# A nanobody against pyrroline-5-carboxylate reductase

An asparagine on a helix of pyrroline-5-carboxylate reductase from Bacillota marks this site, where it meets the framework, CDR2 and CDR3 of the starting nanobody. Around it lie small nonpolar residues, accessible backbone groups and several charged side chains.

Target sequence: MAGRILFIGAGAMGGAILRGAVANRLVEPQAVYVLVKTEASAAAWREELNVNAGTELPDIKEISTVVWAVKPQVLPEVLPKLKNLSAGTICLSVAAGITLARLEKAIPQAIWYRAMPNTPVAVGAGLTALTAGTKGNETVTAKLSALFNAIGEAVVCSEVDLERLTAISGSGPGYAFVIMDTLADAGVRLGLTRKVAIKAAAYTLFGAGKMALDTETHPAVLRDQVTSPGGTTIAGIAKMEKEGLRSALQEGVIACYERSLELGKH

Starting nanobody: QVQLQESGGGLVQAGGSLRLSCTTSGFTSIIGYLSWFRQAPGEEREFVGRIWKKTGFTRYADSVKGRFTISRDNAKNTFYLQMNSLKTEDTAVYYCAAMGPGFRSSYWGQGTQVTVSS

Structure prediction before any mutation:
């Protein structure tokens, strides 16, 4: 990315994006500015990444891109502080539930985007939904997509679909960790050590995901391919279906989506 | 300390193939991922592909998917980028980079030039 980039906030998600951008040399550390609440946090970022981290807003004249990575409830307090950004400054928000319409009202001269990354971006395996505001264009979309394609997969979509995808990819790691823990507990009940059971569960989910992405084969077909007549796999699947696995997953995702809509009304 | 050395760049005709090597040395146990990037003059650096050292999982940029393959030879501490069906737009300096888990560290090679002629 050309020019100076300002990160407003560097919590779990903002920090993962920041580390990914620097480690993949998408930005030079000397061009990176990080605004955080405490001097302890600022010092830690300067030490780790050799970036310009501090507790006070830097001179915004030469900032070409601002990444808004504070919590949604903090964003209204910080937006006014940058109301005088230069026209054409790229502003990327990762705040859940804050619409492009609200962001554009606060700083209408900026080129606004929203992104909804997920926590696996921290290991280069994330999925980030990306949506452009009214001043968005193909050049800026390509630049922001390149950032997220280096730490996972970027999916350009409508703002409506960004909210829908968030219920799968945004919260999905949480669902996946519950599934991993459940599989590991089952392994321990069968006599495995906790360490081995966790490794088996993680590799199972990782390998299944890789097969789906690499082959582009429908998951129902992949599921069928690992079953044999009267075998152990179909017995396990049949029991899980009887216990309501499919409904639990679908209703959980729908509940997450409905909750995100409730939060966005404020 | 991890050190990286790219090799295998050169001139190749469009449609041809080329294999780049990235030899790693030093304290390589901290490597979580190995990535390939490329940069043409006047352009921004572009992600090409990545391999997760422990699992062997790979990911490729859409522009090279199906044409480029990353592999490794643990005995030689070497990673490879096999580039097939090369196009003139693949002309760039290619860099390998070793990254620690969570992108908390990165080590970069000096780059090797690949030129694809029509």
């Amino acid at each position: 990315m050309a020019g100076r980039i300002l990160f407003i906030g560097a919590g779990a998600m903002g920090g993962a994006i920041l580390r990914g951008a620097v480690a993949n040399r998408l930005v030079e550390p000397q061009a990176v500015y990080v605004l955080v609440k405490t001097e302890a946090s600022a010092a830690a970022w300067r030490e780790e990444l050799n970036v310009n981290a501090g507790t006070e807003l830097p001179d915004i004249k030469e900032i070409s891109t601002v990444v808004w990575a504070v919590k949604p409830q903090v964003l209204p307090e910080v937006l006014p502080k940058l109301k005088n950004l230069s026209a054409g400054t790229i502003c990327l928000s990762v705040a859940a539930g804050i619409t492009l319409a609200r962001l554009e009202k606060a700083i209408p001269q900026a080129i606004w985007y929203r992104a909804m990354p997920n926590t696996p971006v921290a290991v280069g395996a994330g999925l980030t939904a990306l949506t452009a505001g009214t001043k968005g264009n193909e050049t800026v979309t390509a630049k922001l997509s390149a950032l997220f394609n280096a730490i996972g997969e970027a999916v350009v979509c409508s703002e409506v679909d960004l909210e829908r995808l968030t219920a799968i990819s945004g919260s999905g790691p949480g669902y996946a960790f519950v599934i991993m823990d459940t599989l590991a507990d089952a392994g321990v009940r069968l006599g495995l050590t906790r360490k081995v059971a966790i490794k088996a569960a993680a590799y199972t989910l990782f390998g299944a995901g890789k097969m789906a992405l690499d082959t582009e084969t429908h998951p129902a077909v992949l599921r069928d391919q690992v079953t044999s007549p009267g075998g152990t796999t179909i017995a396990g699947i049949a029991k899980m279906e009887k216990e309501g696995l499919r409904s639990a997953l679908q209703e959980g995702v729908i509940a997450c989506y409905e909750r995100s809509l409730e939060l966005g009304k404020h | 300390q991890v050190q990286l050395q790219e090799s295998g760049g050169g001139l190749v005709q469009a449609g041809g193939s080329l294999r780049l090597s990235c030899t790693t040395s030093g304290f390589t146990s901290i490597i979580g991922y190995l990535s390939w990037f490329r940069q043409a003059p006047g352009e921004e650096r572009e992600f090409v592909g990545r391999i997760w050292k422990k699992t062997g999982f790979t990911r490729y940029a859409d522009s090279v998917k199906g044409r480029f393959t990353i592999s490794r030879d643990n005995a030689k501490n070497t990673f490879y980028l096999q580039m097939n069906s090369l196009k003139t737009e693949d002309t760039a300096v290619y860099y390998c980079a070793a990254m620690g888990p969570g992108f908390r560290s990165s080590y970069w090679g000096q780059g090797t030039q690949v030129t694809v002629s029509s």

Every structure and every effect on binding described here is computed, not measured. Residues are numbered sequentially along each chain, not by an antibody scheme. Each mutant makes one replacement in the best design so far and is compared with that design.

## CDR1 and CDR3 at the target's helices

Problem: Binder Y33, in CDR1, rests against target V123. What does Y33→M do?

Solution: The replacement is expected to help, and it is carried forward. M33 still touches V123, and binder M99 gains a contact with target A23. A flexible side chain may fit beside the valine more easily than a rigid ring.

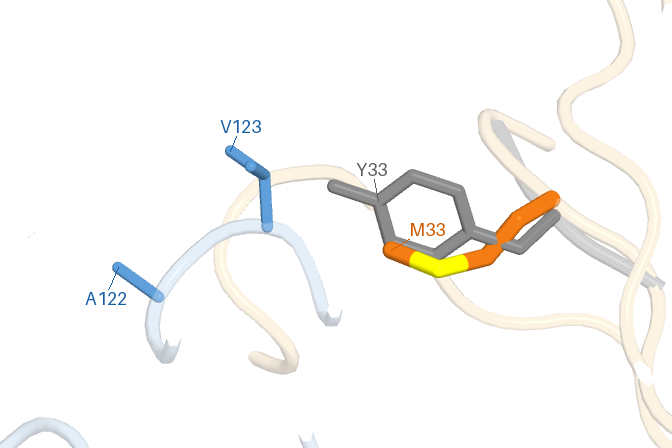
Y33→M is shown with the old side chain in gray, the new one in orange, and target A122 and V123 in blue. Each close-up shows one of several predicted models, with close polar atoms joined by dashes; only those that persist from model to model count as bonds in the text.

Problem: In CDR3, binder R104 lies against target R19, despite their like charges, and forms a salt bridge with target E48. How does R104→N fare?

Solution: The calculation strongly disfavors it, so R104 stays. N104 makes no lasting contact with the target, while binder M33 loses target V123 and binder M99 loses target A23. Asparagine has no charge to offer E48 and is probably too short to lie along R19.

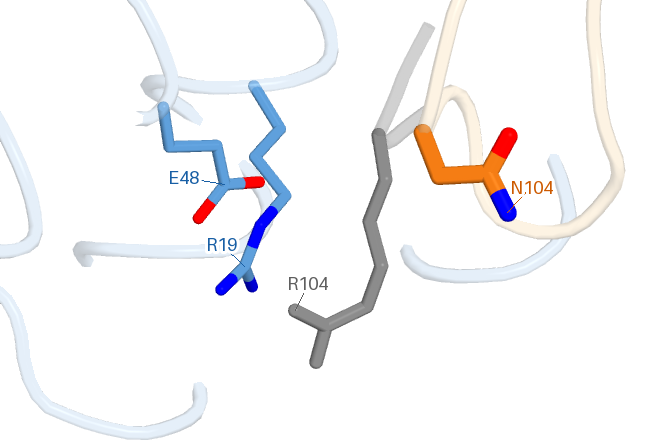
R104→N is shown with target R19 and E48.

Problem: Binder S106, also in CDR3, touches target A23 and hydrogen-bonds to its backbone. What follows from S106→R?

Solution: This mutant is far inferior by the score, and serine is kept. The model cannot place the mutant reliably, so its contacts are unknown. A position this close to the target backbone may have room for a small hydroxyl but not for arginine.

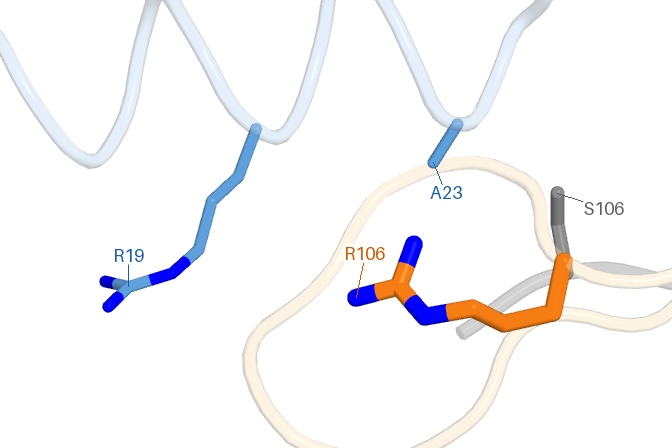
S106→R, laid onto the earlier design's pose, appears beside target R19 and A23.

Problem: Binder F103 extends from CDR3 to sit among target R19, G20, A23, A122, G124 and I151. What is the effect of F103→L?

Solution: It is expected to hurt a great deal, and F103 remains. Of those partners, L103 keeps only A122, and binder M33 loses target V123. New contacts elsewhere do not compensate: binder E44 touches target M1 and pairs with target K143, and binder R50 bonds to the backbone of target G124. The broad, flat ring apparently spans a hollow lined with small residues that leucine cannot fill.

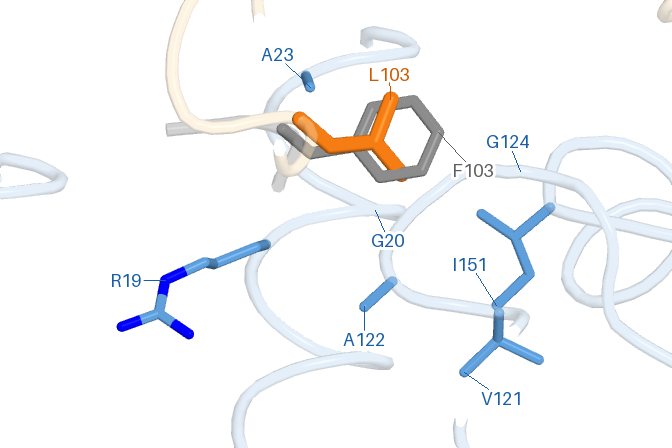
F103→L is shown among target R19, G20, A23, V121, A122, G124 and I151.

Problem: Binder M99, in CDR3, lies against target A23 and N24. How does M99→Y compare?

Solution: The change is computed to be favorable and joins M33 in the best design so far. Y99 keeps both contacts and adds a hydrogen bond to N24, the asparagine that marks the site. The likely advantage is that tyrosine supplies both a packing surface and a polar partner for the amide.

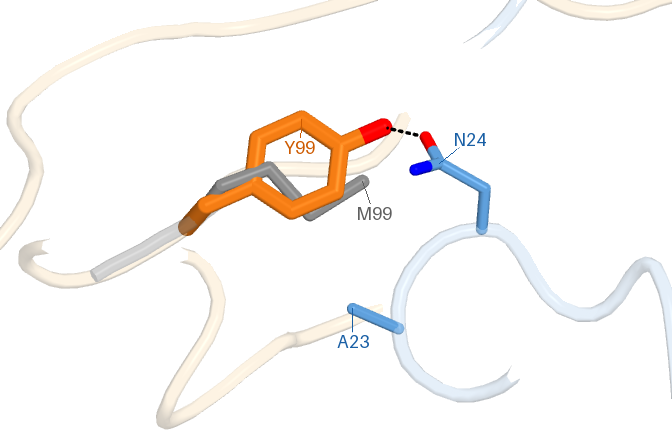
M99→Y appears next to target A23 and N24.

## The periphery and the CDR2 patch

Problem: Binder S29, in CDR1, has no lasting contact with the target. What happens with S29→D?

Solution: The calculation is essentially indifferent, and S29 stays. D29 finds no partner either, so the added charge probably faces solvent.

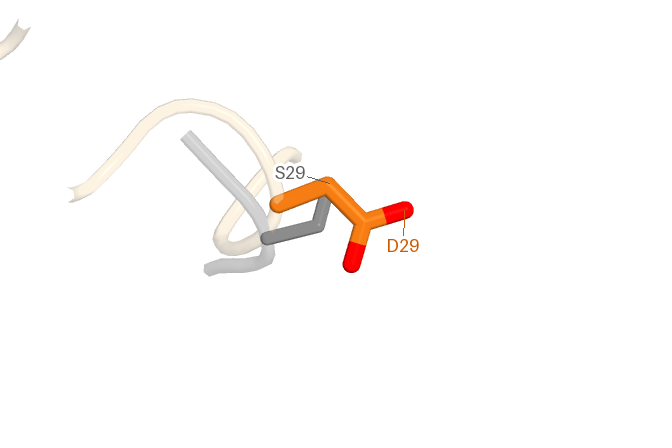
S29→D is shown with no target residue near enough to draw.

Problem: With Y99 in place, binder R104 still lies against target R19 and pairs with target E48. What does R104→N do in this setting?

Solution: The mutant is inferior by the score, though by less than before, and arginine is retained. N104 only grazes E48. The repeated loss supports the idea that this position needs reach, positive charge or both.

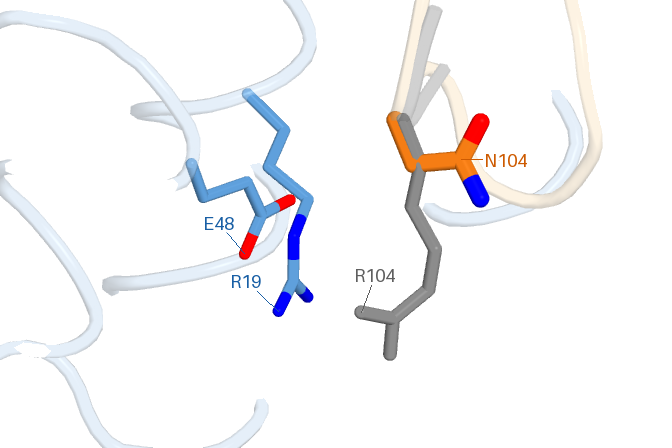
R104→N is drawn beside target R19 and E48.

Problem: Binder F57, in CDR2, leans on F206 and K210 of a target helix. What comes of F57→L?

Solution: The replacement is computed to be unfavorable and is dropped. L57 touches both residues, but the framework changes: binder E44 loses its hydrogen bond to the backbone of target M1, and binder F47 leaves target A150. Binder D62 also moves away from the like-charged target E153. A small shift of the whole nanobody may be responsible, since the local contacts do not explain the result.

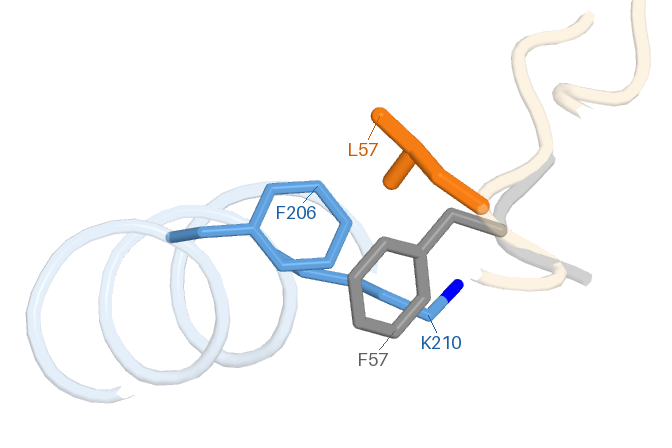
F57→L is shown against target F206 and K210.

Problem: Starting again from binder F57 on target F206 and K210, how does F57→T fare?

Solution: The two designs are about level by the score, and F57 stays. T57 keeps both contacts. An aromatic ring therefore seems unnecessary here, and because threonine is smaller than leucine, lost bulk alone cannot account for the leucine result.

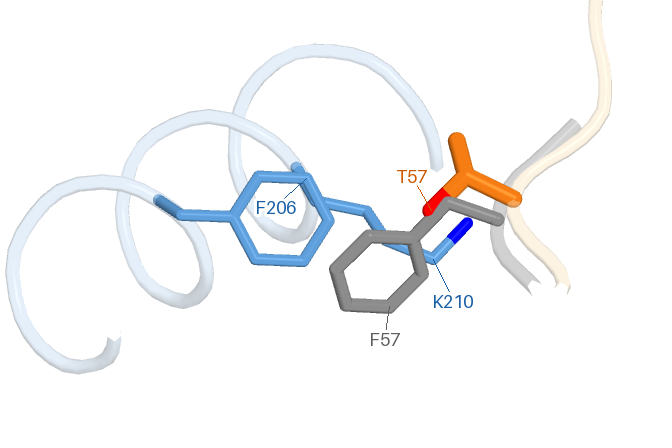
F57→T appears with target F206 and K210.

## CDR3 and CDR2 around the middle of the site

Problem: Binder F103 bridges target R19, G20 and A23 on one helix to target A122, G124 and I151. What does F103→I bring?

Solution: It is disfavored by the calculation, so phenylalanine is kept. I103 forms a backbone-to-backbone hydrogen bond with target A122 and touches target V123, but the ring's packing is gone, and binder Y99 loses target A23. Together with the leucine mutant, this suggests that hydrophobicity is not enough and that the ring's size and shape matter.

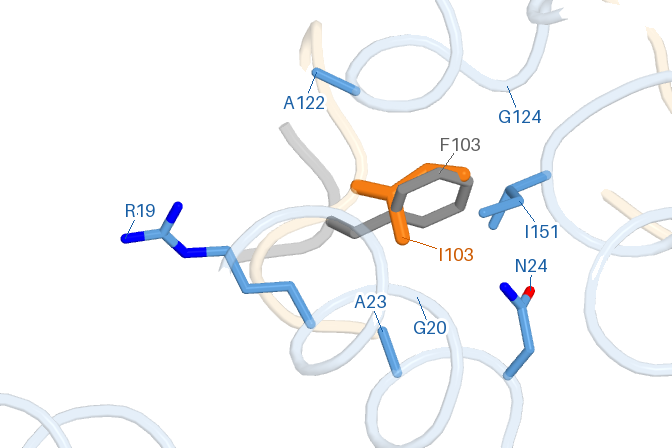
F103→I is shown among target R19, G20, A23, N24, A122, G124 and I151.

Problem: Binder G102, in CDR3, only brushes target R19 and A122. What is the result of G102→Y?

Solution: This mutant is superior by the score and becomes the best design so far. Y102 lies against target A122 and V123, although binder E44 loses its hydrogen bond to the backbone of target M1. The ring probably covers nonpolar surface that glycine leaves exposed.

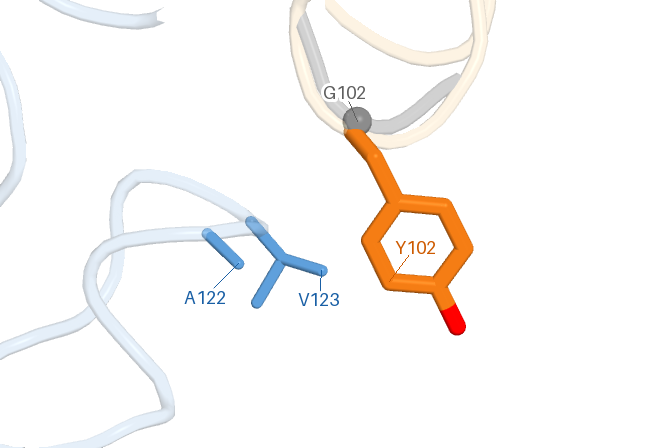
G102→Y is drawn with target A122 and V123.

Problem: Binder R50, in CDR2, hydrogen-bonds to target N24 and to the backbone of target A150. How does R50→W turn out?

Solution: It is computed to be highly unfavorable, and R50 stays. W50 trades both bonds for one to the backbone of target N149. Nearby, binder W52 now rests on target V123 but loses its bond to that backbone and its contact with target G124, and binder M33 loses V123. Binder E44 gains a backbone bond to target M1 and a salt bridge with target K143, without making up the difference. Tryptophan likely cannot reproduce arginine's bridging hydrogen bonds, and its bulk may displace its neighbors.

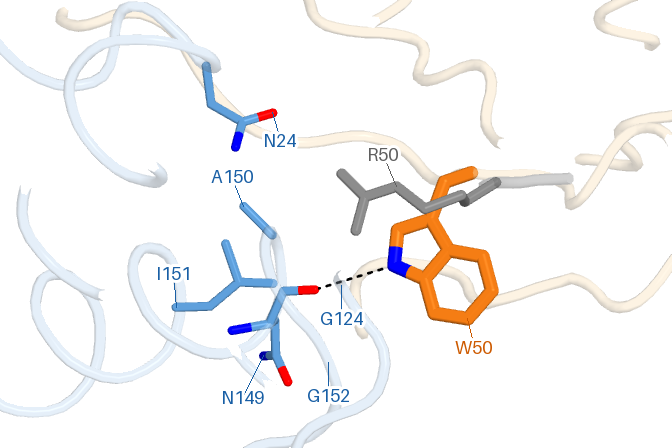
R50→W is shown with target N24, G124, N149, A150, I151 and G152.

## The flanks of the interface

Problem: In the best design so far, binder R104 lies against the like-charged target R19, now without a steady salt bridge to target E48. What does R104→K change?

Solution: The effect is computed to be about neutral, and R104 is retained. K104 sits against R19 just as arginine does. Given the asparagine results, a long, positively charged side chain seems to suit this position, whichever of the two supplies it.

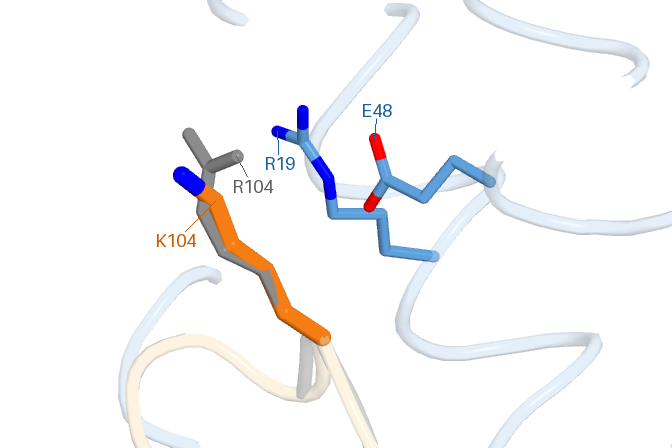
R104→K appears beside target R19 and E48.

Problem: Binder F57 still rests on target F206 and K210. What happens with F57→M?

Solution: It is expected to make little difference, so F57 stays. M57 touches F206 but not K210, and binder K65 loses a salt bridge with target E216. These outlying contacts may contribute little, though why methionine and threonine are tolerated while leucine is not remains unclear.

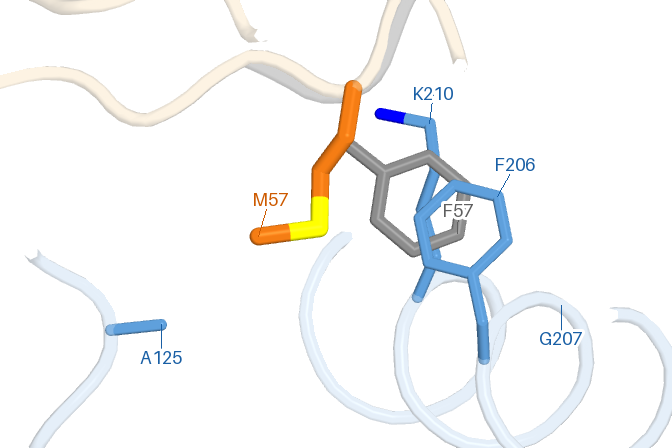
F57→M is shown with target A125, F206, G207 and K210.

## The whole interface

The best design overall carries Y33→M, M99→Y and G102→Y. It is far superior to the start by the score, and its interface is predicted with confidence.

Final nanobody: QVQLQESGGGLVQAGGSLRLSCTTSGFTSIIGMLSWFRQAPGEEREFVGRIWKKTGFTRYADSVKGRFTISRDNAKNTFYLQMNSLKTEDTAVYYCAAYGPYFRSSYWGQGTQVTVSS

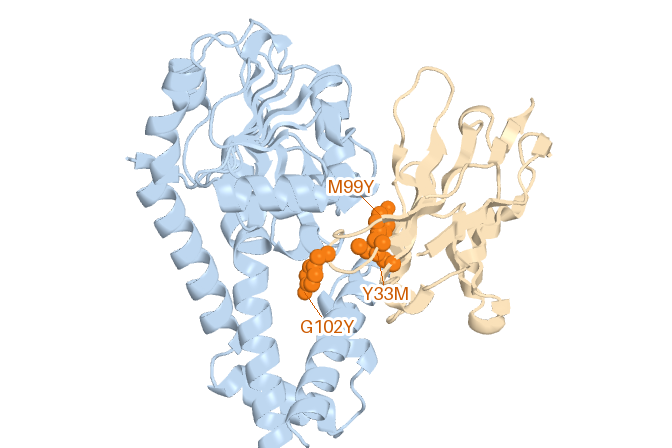
The final complex shows the target in pale blue and the binder in pale orange, with side chains that differ from the start as orange spheres.

The predictions favor a binder that covers target A23, N24, A122 and V123 while hydrogen-bonding to the nearby backbone. Binder position 103 does best with phenylalanine's broad ring, position 50 with an arginine linking target N24 and A150, and position 106 with a small serine against target A23. Binder position 104 accepts arginine or lysine. Tyrosine suits binder position 99, where it bonds to target N24, and position 102, where it covers target A122 and V123. Methionine is preferred to tyrosine at binder position 33.

Binder W52, R59 and W108 add further hydrogen bonds to the target backbone, but no mutant tests their importance. There is more freedom at the edges, where binder position 29 tolerates aspartate and position 57 tolerates threonine or methionine.

In the binder, the predictions argue against leucine or isoleucine at 103, tryptophan at 50, arginine at 106, asparagine at 104 and leucine at 57.